The surface this antibody Fv covers belongs to a BrnT family toxin from Pseudomonadota. It runs across several β-strands and takes in part of a helix, some loops and the start of the chain.

Target: MDIEYDPAKDLANLAKHGLSLARAAELDVRAYIADDRFSEPRFRLYGYIDGEACCVAGTMRGETIRVISLRRAHAKEMRRYV

Starting Fv: VH: DVQLQESGPGLVKPSQSLSLTCSVTGYQITDSGSQNWIRQFPGNKLEWMGYISRSGYIRYNPSLKNRVSITRDTSKNQFFLKLNSVTAEDTARYYCTRDRSRKTYWGQGTLVTVSA VL: DIVMTQSQKFMSTSVGDRVSITCKASQNFGFFRAWYQQKPGQSPKLLIYSADKLYTGVPDRFTGSGSGTDFTLTINNMKSEDLADYFCQQHGFNPKTFGAGTKLELK

Predicted structure:
């Protein structure tokens, strides 16, 4: 999937989670959770990167996904949403 | 202009492997997007078989139960499909496609018949 | 797997009609929905991407609409060149999946 991200947020995400936001393009998406509480629509995507359960938080910017964060997903999240 | 062209044998015997090549012009397979194989059965049912991403990351349809292999040669700007242990139920028109920015570009398709 | 259901396999129509083709997805994934047109001997052609965005060169008599799990391709002022098979697709979840198709025919 086509993505974009803020380089400063990428560095922060790498420091915090050990994952570059660029890896979000590799997500094998299994679930989509919309979040309509914000003026800009946000969502979470759950799936797998190299067999690891992951969660991408993002929003739509034109034809691309703007990636806000990428982290490993907890087992209970995967059971609930996937 | 983006063009994808399938090539390979049109007739394959049962229990053998089906091998196809997709030759690409108008973009590099290392550009953004993903390279996919899709087949269409008699009766028009469409089945996504898998993709290889720009970085070489691969995903397969689980329905193919590890019979499928997708590879590429970036120096020739080509990607490939191999389907093992074919039966008559694998008779279909095989398409290579590119997904980019939520759009899909299709090749012309090539018919592969599996028959003794 | 996300099941895409096109409940109408065939639709009879006339030139000038407004035609609506429906598709239900077994789960919501709104941004990665597409509609294709396919004529005999041709590859599928993209009409609508991202649920409601018109692909380049597609006449504006084609519209995509819907939300959640239900979406619709509408053809306003049906023309003879619109007689074809129409498929919905989701390509957000793996495996990517297609509807079984709807064939438009003349009355």
């Amino acid at each position: 999937m086509d993505i974009e991200y803020d380089p400063a947020k990428d560095l922060a995400n790498l420091a915090k989670h050990g994952l570059s936001l660029a890896r979000a393009a590799e997500l094998d998406v299994r679930a989509y959770i919309a979040d309509d509480r914000f003026s800009e629509p946000r969502f979470r995507l759950y799936g797998y990167i190299d067999g690891e359960a992951c969660c991408v938080a993002g929003t739509m910017r034109g034809e691309t996904i703007r990636v806000i964060s990428l982290r490993r997903a907890h087992a209970k999240e995967m059971r609930r949403y996937v | 202009d983006v063009q994808l062209q399938e090539s390979g044998p049109g007739l394959v015997k049962p229990s053998q492997s089906l091998s196809l090549t997709c030759s690409v012009t108008g973009y590099q397979i290392t550009d953004s997007g993903s390279q996919n194989w899709i087949r269409q059965f008699p009766g028009n049912k469409l089945e996504w078989m898998g993709y290889i991403s720009r970085s070489g990351y691969i995903r397969y349809n689980p329905s193919l139960k590890n019979r499928v292999s997708i590879t590429r040669d970036t120096s020739k700007n080509q990607f490939f499909l191999k389907l093992n242990s074919v039966t008559a139920e694998d008779t279909a028109r095989y398409y290579c496609t590119r997904d980019r920015s939520r759009k899909t570009y299709w090749g012309q398709g090539t018919l592969v018949t599996v028959s003794a | 797997d996300i099941v895409m259901t096109q409940s109408q396999k065939f639709m009879s129509t006339s030139v000038g009609d407004r035609v609506s083709i429906t598709c239900k997805a077994s789960q919501n994934f709104g941004f990665f929905r597409a509609w294709y047109q396919q004529k005999p001997g041709q590859s599928p052609k993209l009409l609508i991407y991202s649920a409601d965005k018109l692909y380049t060169g597609v006449p504006d008599r084609f519209t995509g609409s819907g939300s959640g799990t239900d979406f619709t391709l509408t053809i306003n002022n049906m023309k003879s060149e619109d007689l074809a098979d129409y498929f919905c697709q989701q390509h957000g979840f793996n495996p990517k999946t297609f509807g079984a198709g709807t064939k438009l025919e003349l009355k």

Every structure and outcome here reflects how a prediction model sees the interface, and none comes from the lab. Binder residues carry VH or VL and are numbered sequentially along each chain; bare residues belong to the target. Each mutant is built on the baseline, the best design so far, and compared with it.

The starting Fv has no reliable pose, so its contacts are unknown. Would VH R102K + VL F93W, in CDR-H3 and CDR-L3, count as affinity maturation?

Result: No, predicted affinity erodes. Both mutations keep the side chain's general character, and the pose stays unresolved, leaving no contacts to explain the drop.

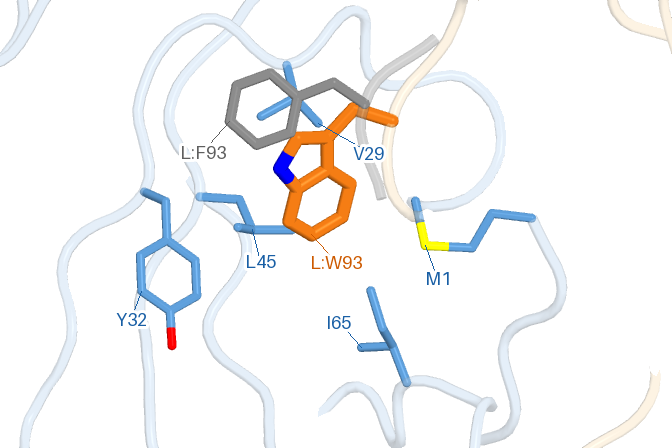
VL F93W near target V29, Y32 and L45, with old side chains gray, new ones orange and target residues blue. Throughout, dashed lines are the polar contacts of just the one model drawn; the description keeps to bonds found in a majority of the models.

Still without contacts to go on, how should VH K103T + VL G92L, in the same loops, rank against the baseline?

Result: Far above it in predicted binding, and this becomes the baseline. A pose emerges, with VL L92 nestled against V29, Y32 and L45, and VH T103 hydrogen-bonding to E63. Leucine plausibly covers a hydrophobic patch that glycine cannot, though either mutation could drive the gain.

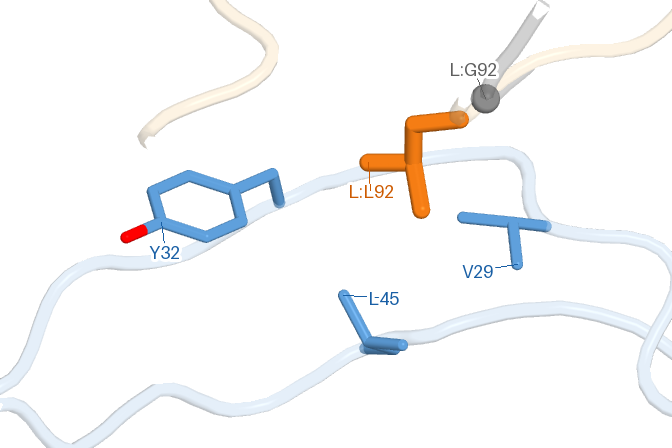
VL G92L with target V29, Y32 and L45.

VL F29, in CDR-L1, grazes Y32, while VL F93 rests on V29, R30 and A31. What is the expected effect of VL F29K + VL F93I?

Result: Binding is expected to diminish sharply. VL I93 reaches the same strand residues and VL K29 only brushes the target, but VH R54 loses its salt bridge to D2 and VH R102 its hold on E63. Smaller side chains or the added charge may unsettle the whole fit.

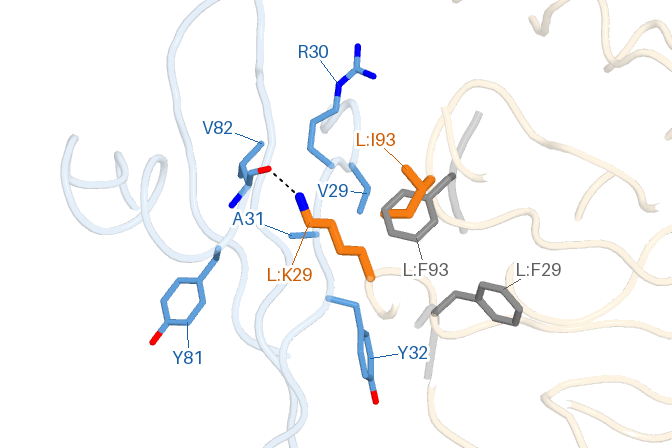
VL F29K + VL F93I with target V29, R30, A31 and Y32.

VH R59, in CDR-H2, forms a salt bridge with D28 and a hydrogen bond to the E26 backbone. Does VH R59D affect binding?

Result: It seems to: predicted binding improves, and the mutation is kept. The aspartate makes no lasting contact and VH R100 loses a salt bridge to D2, while VH Y51 gains a hydrogen bond to the M1 backbone. Perhaps the Fv settles better without the old tether, but the contacts don't fully explain it.

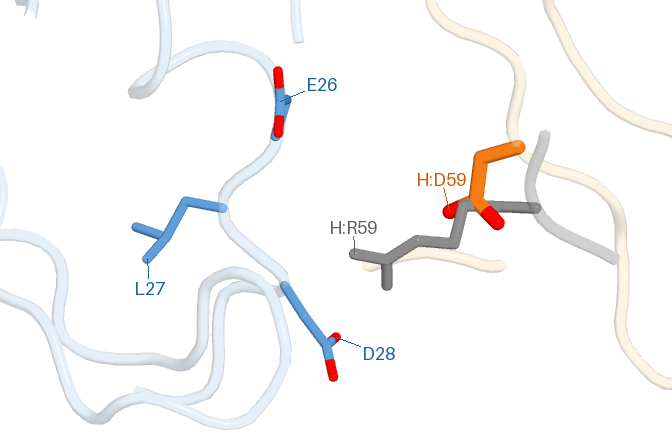
VH R59D with target E26, L27 and D28.

In CDR-L1, VL Q27 hydrogen-bonds to the R30 backbone and VL F31 lies against F43 and M60. Does VL Q27D + VL F31Y raise binding?

Result: It doesn't; predicted binding falls steeply and the pose moves. VL D27 loses contact, VL Y31 trades F43 for P41, and VH bonds to M1 and D2 disappear. Aspartate is shorter than glutamine and lacks its hydrogen-bond donor, which may contribute.

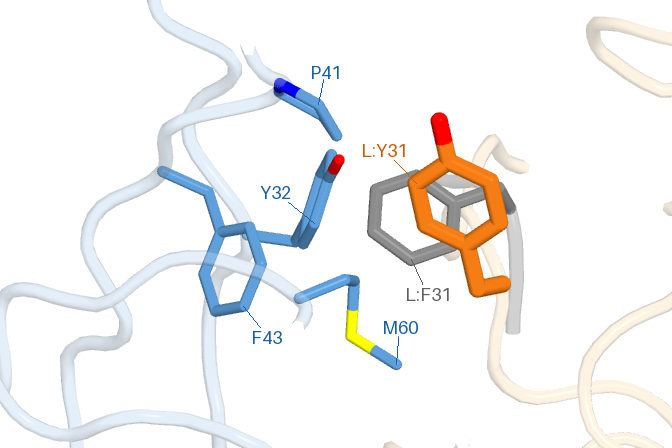
VL F31Y with target P41, F43 and M60.

VH Y57, in CDR-H2, leans on the helix residue E26, and VL F31 on F43 and M60. Would VH Y57S + VL F31Y mature affinity?

Result: No, modelled affinity erodes badly. The serine falls short of the target, VL Y31 again swaps F43 for P41, and the same bonds to M1 and D2 go. That repetition suggests the hydroxyl is unwelcome on this nonpolar patch, although VL F31Y is never tested alone.

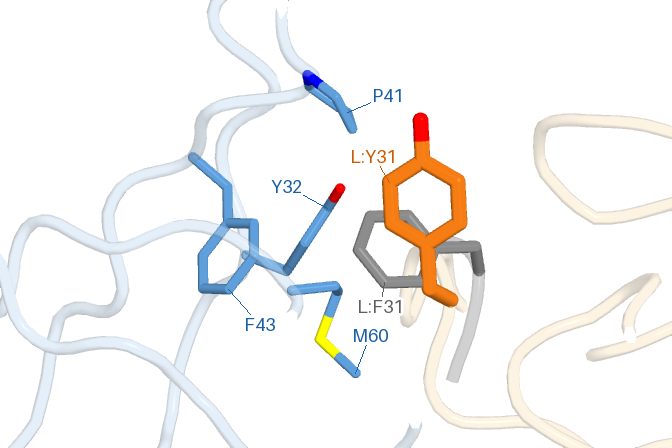
VL F31Y with target Y32, P41, F43 and M60.

VL N94, in CDR-L3, has no persistent contact with the target. Where should VL N94S rank?

Result: Far below the baseline in the prediction. Serine just skims D28, yet contacts elsewhere with D2, I65 and F43 are lost. The asparagine may help shape the loop that presents VL L92 and VL F93.

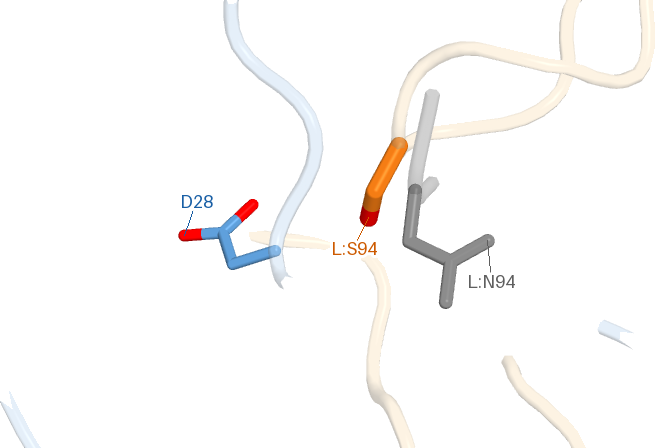
VL N94S with target D28.

In CDR-H3, VH S101 hydrogen-bonds to the D2 backbone and touches I65, while VH T103 hydrogen-bonds to E63. What should we expect from VH S101G + VH T103R?

Result: Enhanced binding is expected, and both mutations join the baseline. VH R103 forms a salt bridge with E63, VH G101 gives up the serine's contacts, and the VH R100 backbone gains a hydrogen bond to T64. Charge pairing and a more pliable loop could both help.

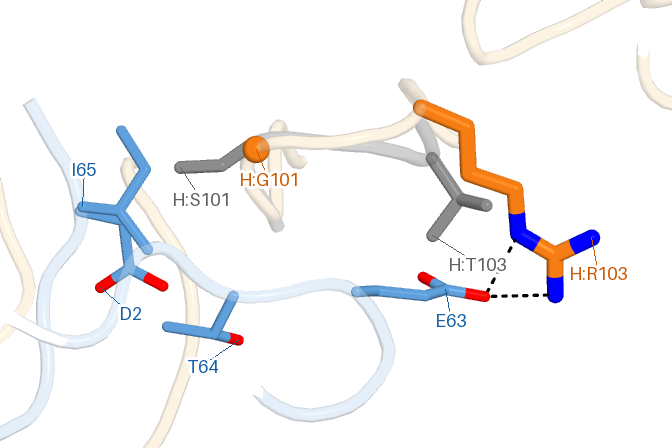
VH S101G + VH T103R with target D2, E63, T64 and I65.

VH Y57 sits against E26, and VH G101 lightly touches E63. Does VH Y57F + VH G101L change binding?

Result: It seems to: computed binding weakens greatly. VH F57 keeps the E26 contact and VH L101 presses on E63, but the flanking VH R100 and VH R102 lose T64 and M60, respectively. Leucine may crowd the loop, though the missing hydroxyl could matter too.

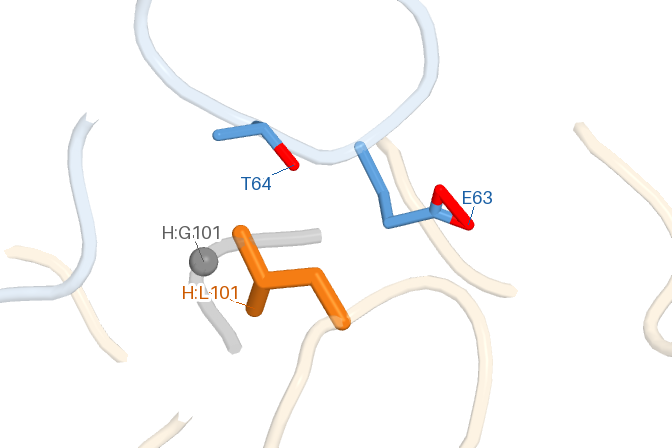
VH G101L with target E63 and T64.

VH G33, in CDR-H1, bonds to D2 through its backbone, and VH R103 pairs with E63. Does VH G33Y + VH R103Y raise binding?

Result: It doesn't; it is predicted to lower it a great deal. VH Y33 only grazes D2, VH Y103 has no stable contact, and CDR-H2 lets go of M1 and E26. Likely causes are added bulk beside the target's N-terminus and lost charge beside E63.

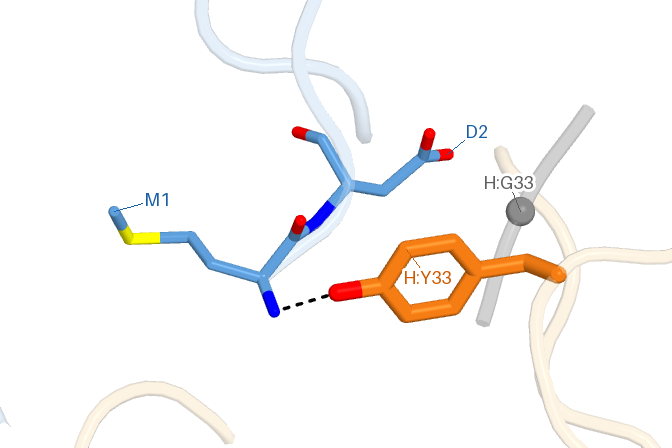
VH G33Y with target M1 and D2.

VH Y57 contacts E26, and VL F93 lies along V29, R30 and A31. Is VH Y57S + VL F93P an affinity-maturing change?

Result: No, predicted affinity drops sharply, and the model can no longer place the Fv reliably. Both aromatic rings are gone, and proline may also distort CDR-L3.

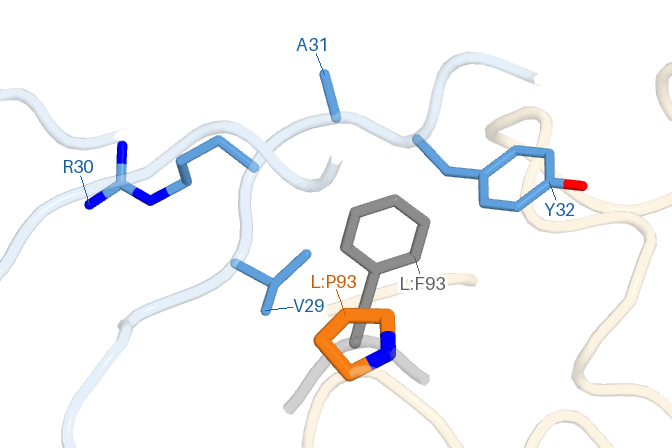
VL F93P with target V29, R30, A31 and Y32.

VL F32, in CDR-L1, sits among Y32, F43, M60 and I65, while VH Y57 meets E26. How does VH Y57W + VL F32L rank?

Result: Far below the baseline in modelled binding, with no trustworthy pose. Leucine may be too small for that hydrophobic cluster, or tryptophan too large beside the helix.

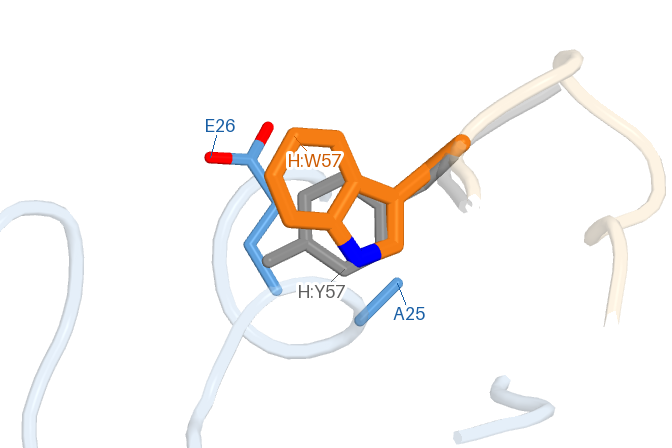
VH Y57W with target A25 and E26.

VH R102 lies against M60 and E63 and hydrogen-bonds to the backbones of G62 and E63; VH Y57 touches E26. What is the expected effect of VH Y57R + VH R102H?

Result: Binding is expected to diminish. VH R57 stays against E26 without forming a salt bridge. VH H102 holds E63 but misses M60 and G62, probably for lack of reach, and VH Y51 releases M1.

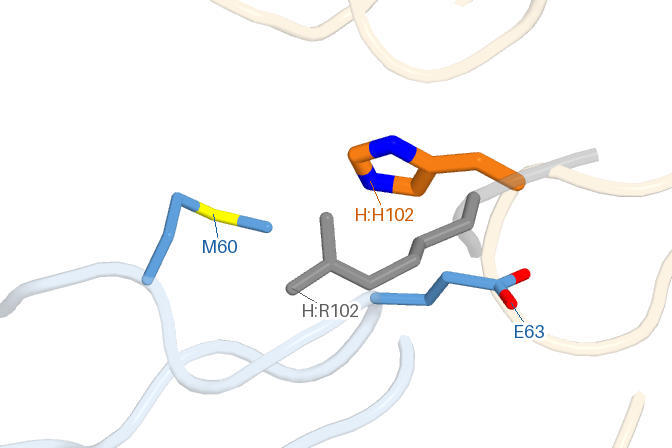
VH R102H with target M60 and E63.

VL G30, in CDR-L1, brushes Y32, and VL F32 occupies the hydrophobic cluster. Does VL G30M + VL F32V affect binding?

Result: It seems to: predicted binding weakens drastically and the pose becomes uncertain. Both mutants that shrink VL F32 end this way, which suggests the ring matters, though each carries another mutation.

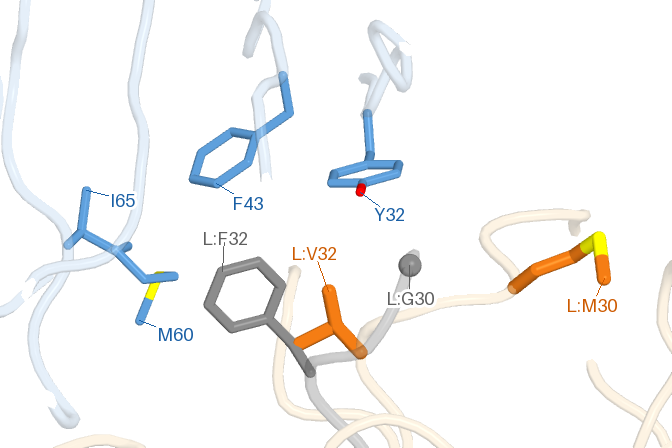
VL G30M + VL F32V with target Y32, F43, M60 and I65.

VH R100 makes a salt bridge to E63 and a backbone bond to T64, while VH R102 spans M60, G62 and E63. Does VH R100H + VH R102G raise binding?

Result: It doesn't; computed binding is much lower. VH H100 merely skims D2, VH G102 hardly reaches E63, and VH R54 loses its salt bridge to D2. Removing this much positive charge and reach probably loosens the grip on the acidic loop.

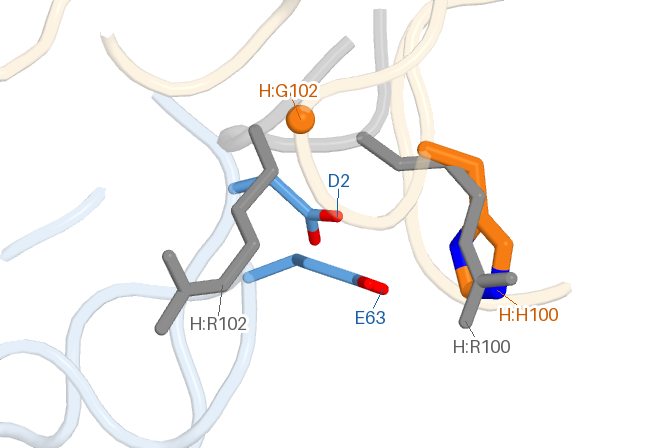
VH R100H + VH R102G with target D2 and E63.

VH D99, in CDR-H3, grazes D2, and VL F31 now covers P41, F43 and M60. Would VH D99G + VL F31S mature affinity?

Result: No, a large loss is predicted. VH G99 leaves the target, VL S31 keeps only a faint touch on M60, and contacts with M1 and D2 slip elsewhere. Serine presumably leaves the nonpolar patch bare, while the aspartate may have braced CDR-H3.

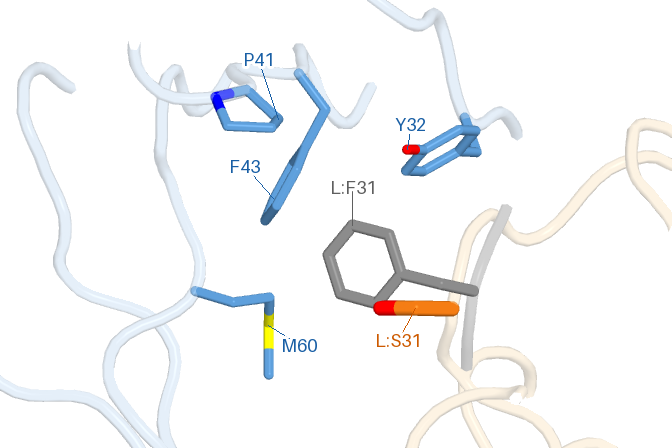
VH D99G + VL F31S at the VL site, with target P41, F43 and M60.

VL L54, in CDR-L2, stays clear of the target, whereas VH R102 engages M60, G62 and E63. Where does VH R102S + VL L54R rank?

Result: Below the baseline in predicted binding. VL R54 makes no lasting contact either. VH S102 hydrogen-bonds to the E63 backbone but, like histidine, misses M60 and G62, again pointing to the value of arginine's length.

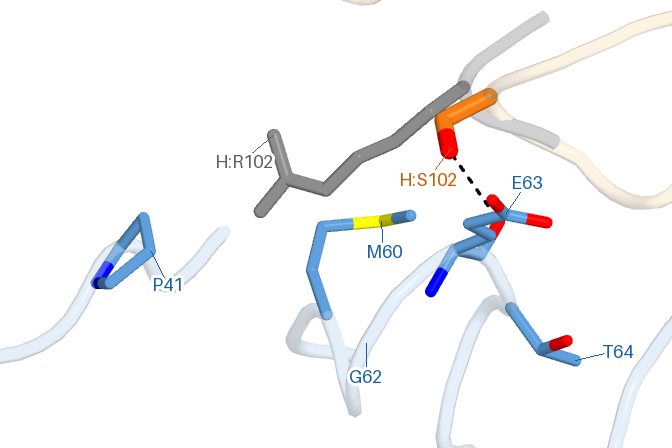
VH R102S with target M60, G62 and E63.

VL Q27 hydrogen-bonds to the R30 backbone. What should VL Q27Y do?

Result: It is expected to diminish binding greatly. Tyrosine bonds to the Y32 backbone instead. Glutamine may suit the geometry of this strand better, but that exchange hardly explains so large a drop.

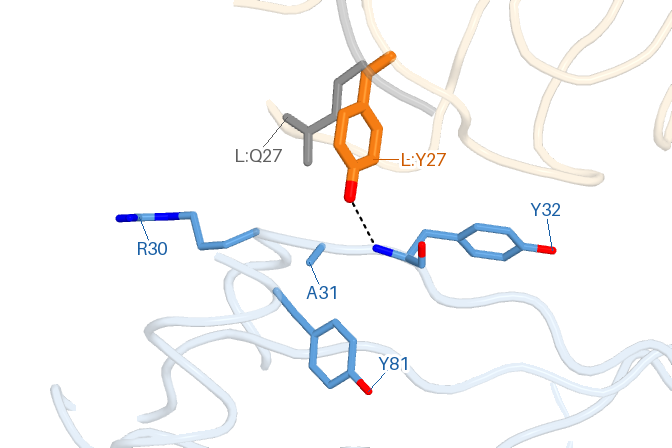
VL Q27Y with target R30, A31 and Y32.

The best design carries VH R59D + VH S101G + VH K103R + VL G92L, with VH position 103 having passed through threonine. It is predicted to bind far better than the start, with a confidently modelled interface.

Final Fv: VH: DVQLQESGPGLVKPSQSLSLTCSVTGYQITDSGSQNWIRQFPGNKLEWMGYISRSGYIDYNPSLKNRVSITRDTSKNQFFLKLNSVTAEDTARYYCTRDRGRRTYWGQGTLVTVSA VL: DIVMTQSQKFMSTSVGDRVSITCKASQNFGFFRAWYQQKPGQSPKLLIYSADKLYTGVPDRFTGSGSGTDFTLTINNMKSEDLADYFCQQHLFNPKTFGAGTKLELK

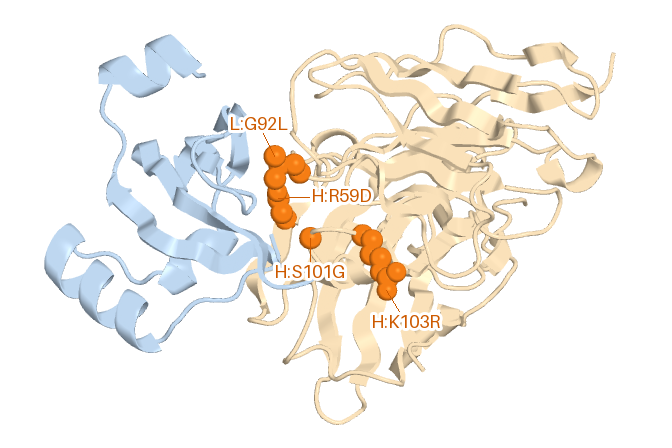
The whole complex with VH R59D + VH S101G + VH K103R + VL G92L as orange spheres, the target pale blue and the binder pale orange.

The predictions favor a binder that covers the target's nonpolar patch and brings positive charge to its acidic loop. On the patch, that means leucine at VL 92 against V29, Y32 and L45, and phenylalanines at VL 31, 32 and 93, which together reach P41, F43, M60, I65 and the strand from V29 to Y32. At the loop, it means arginines at VH 100 and 103 pairing with E63, a long arginine at VH 102 reaching M60 and G62, glycine at VH 101, and VH Y105 hydrogen-bonding to E63.

Around the edges, the model favors VH G33, VH Y51 and VH R54 holding M1 and D2, VH Y57 against E26, and aspartate over arginine at VH 59. Single mutations argue for keeping VL Q27 and VL N94. Paired mutations, where blame is less certain, argue against shrinking the VL phenylalanines or making them polar, shortening the CDR-H3 arginines, and putting bulk in place of VH G33 or VH G101.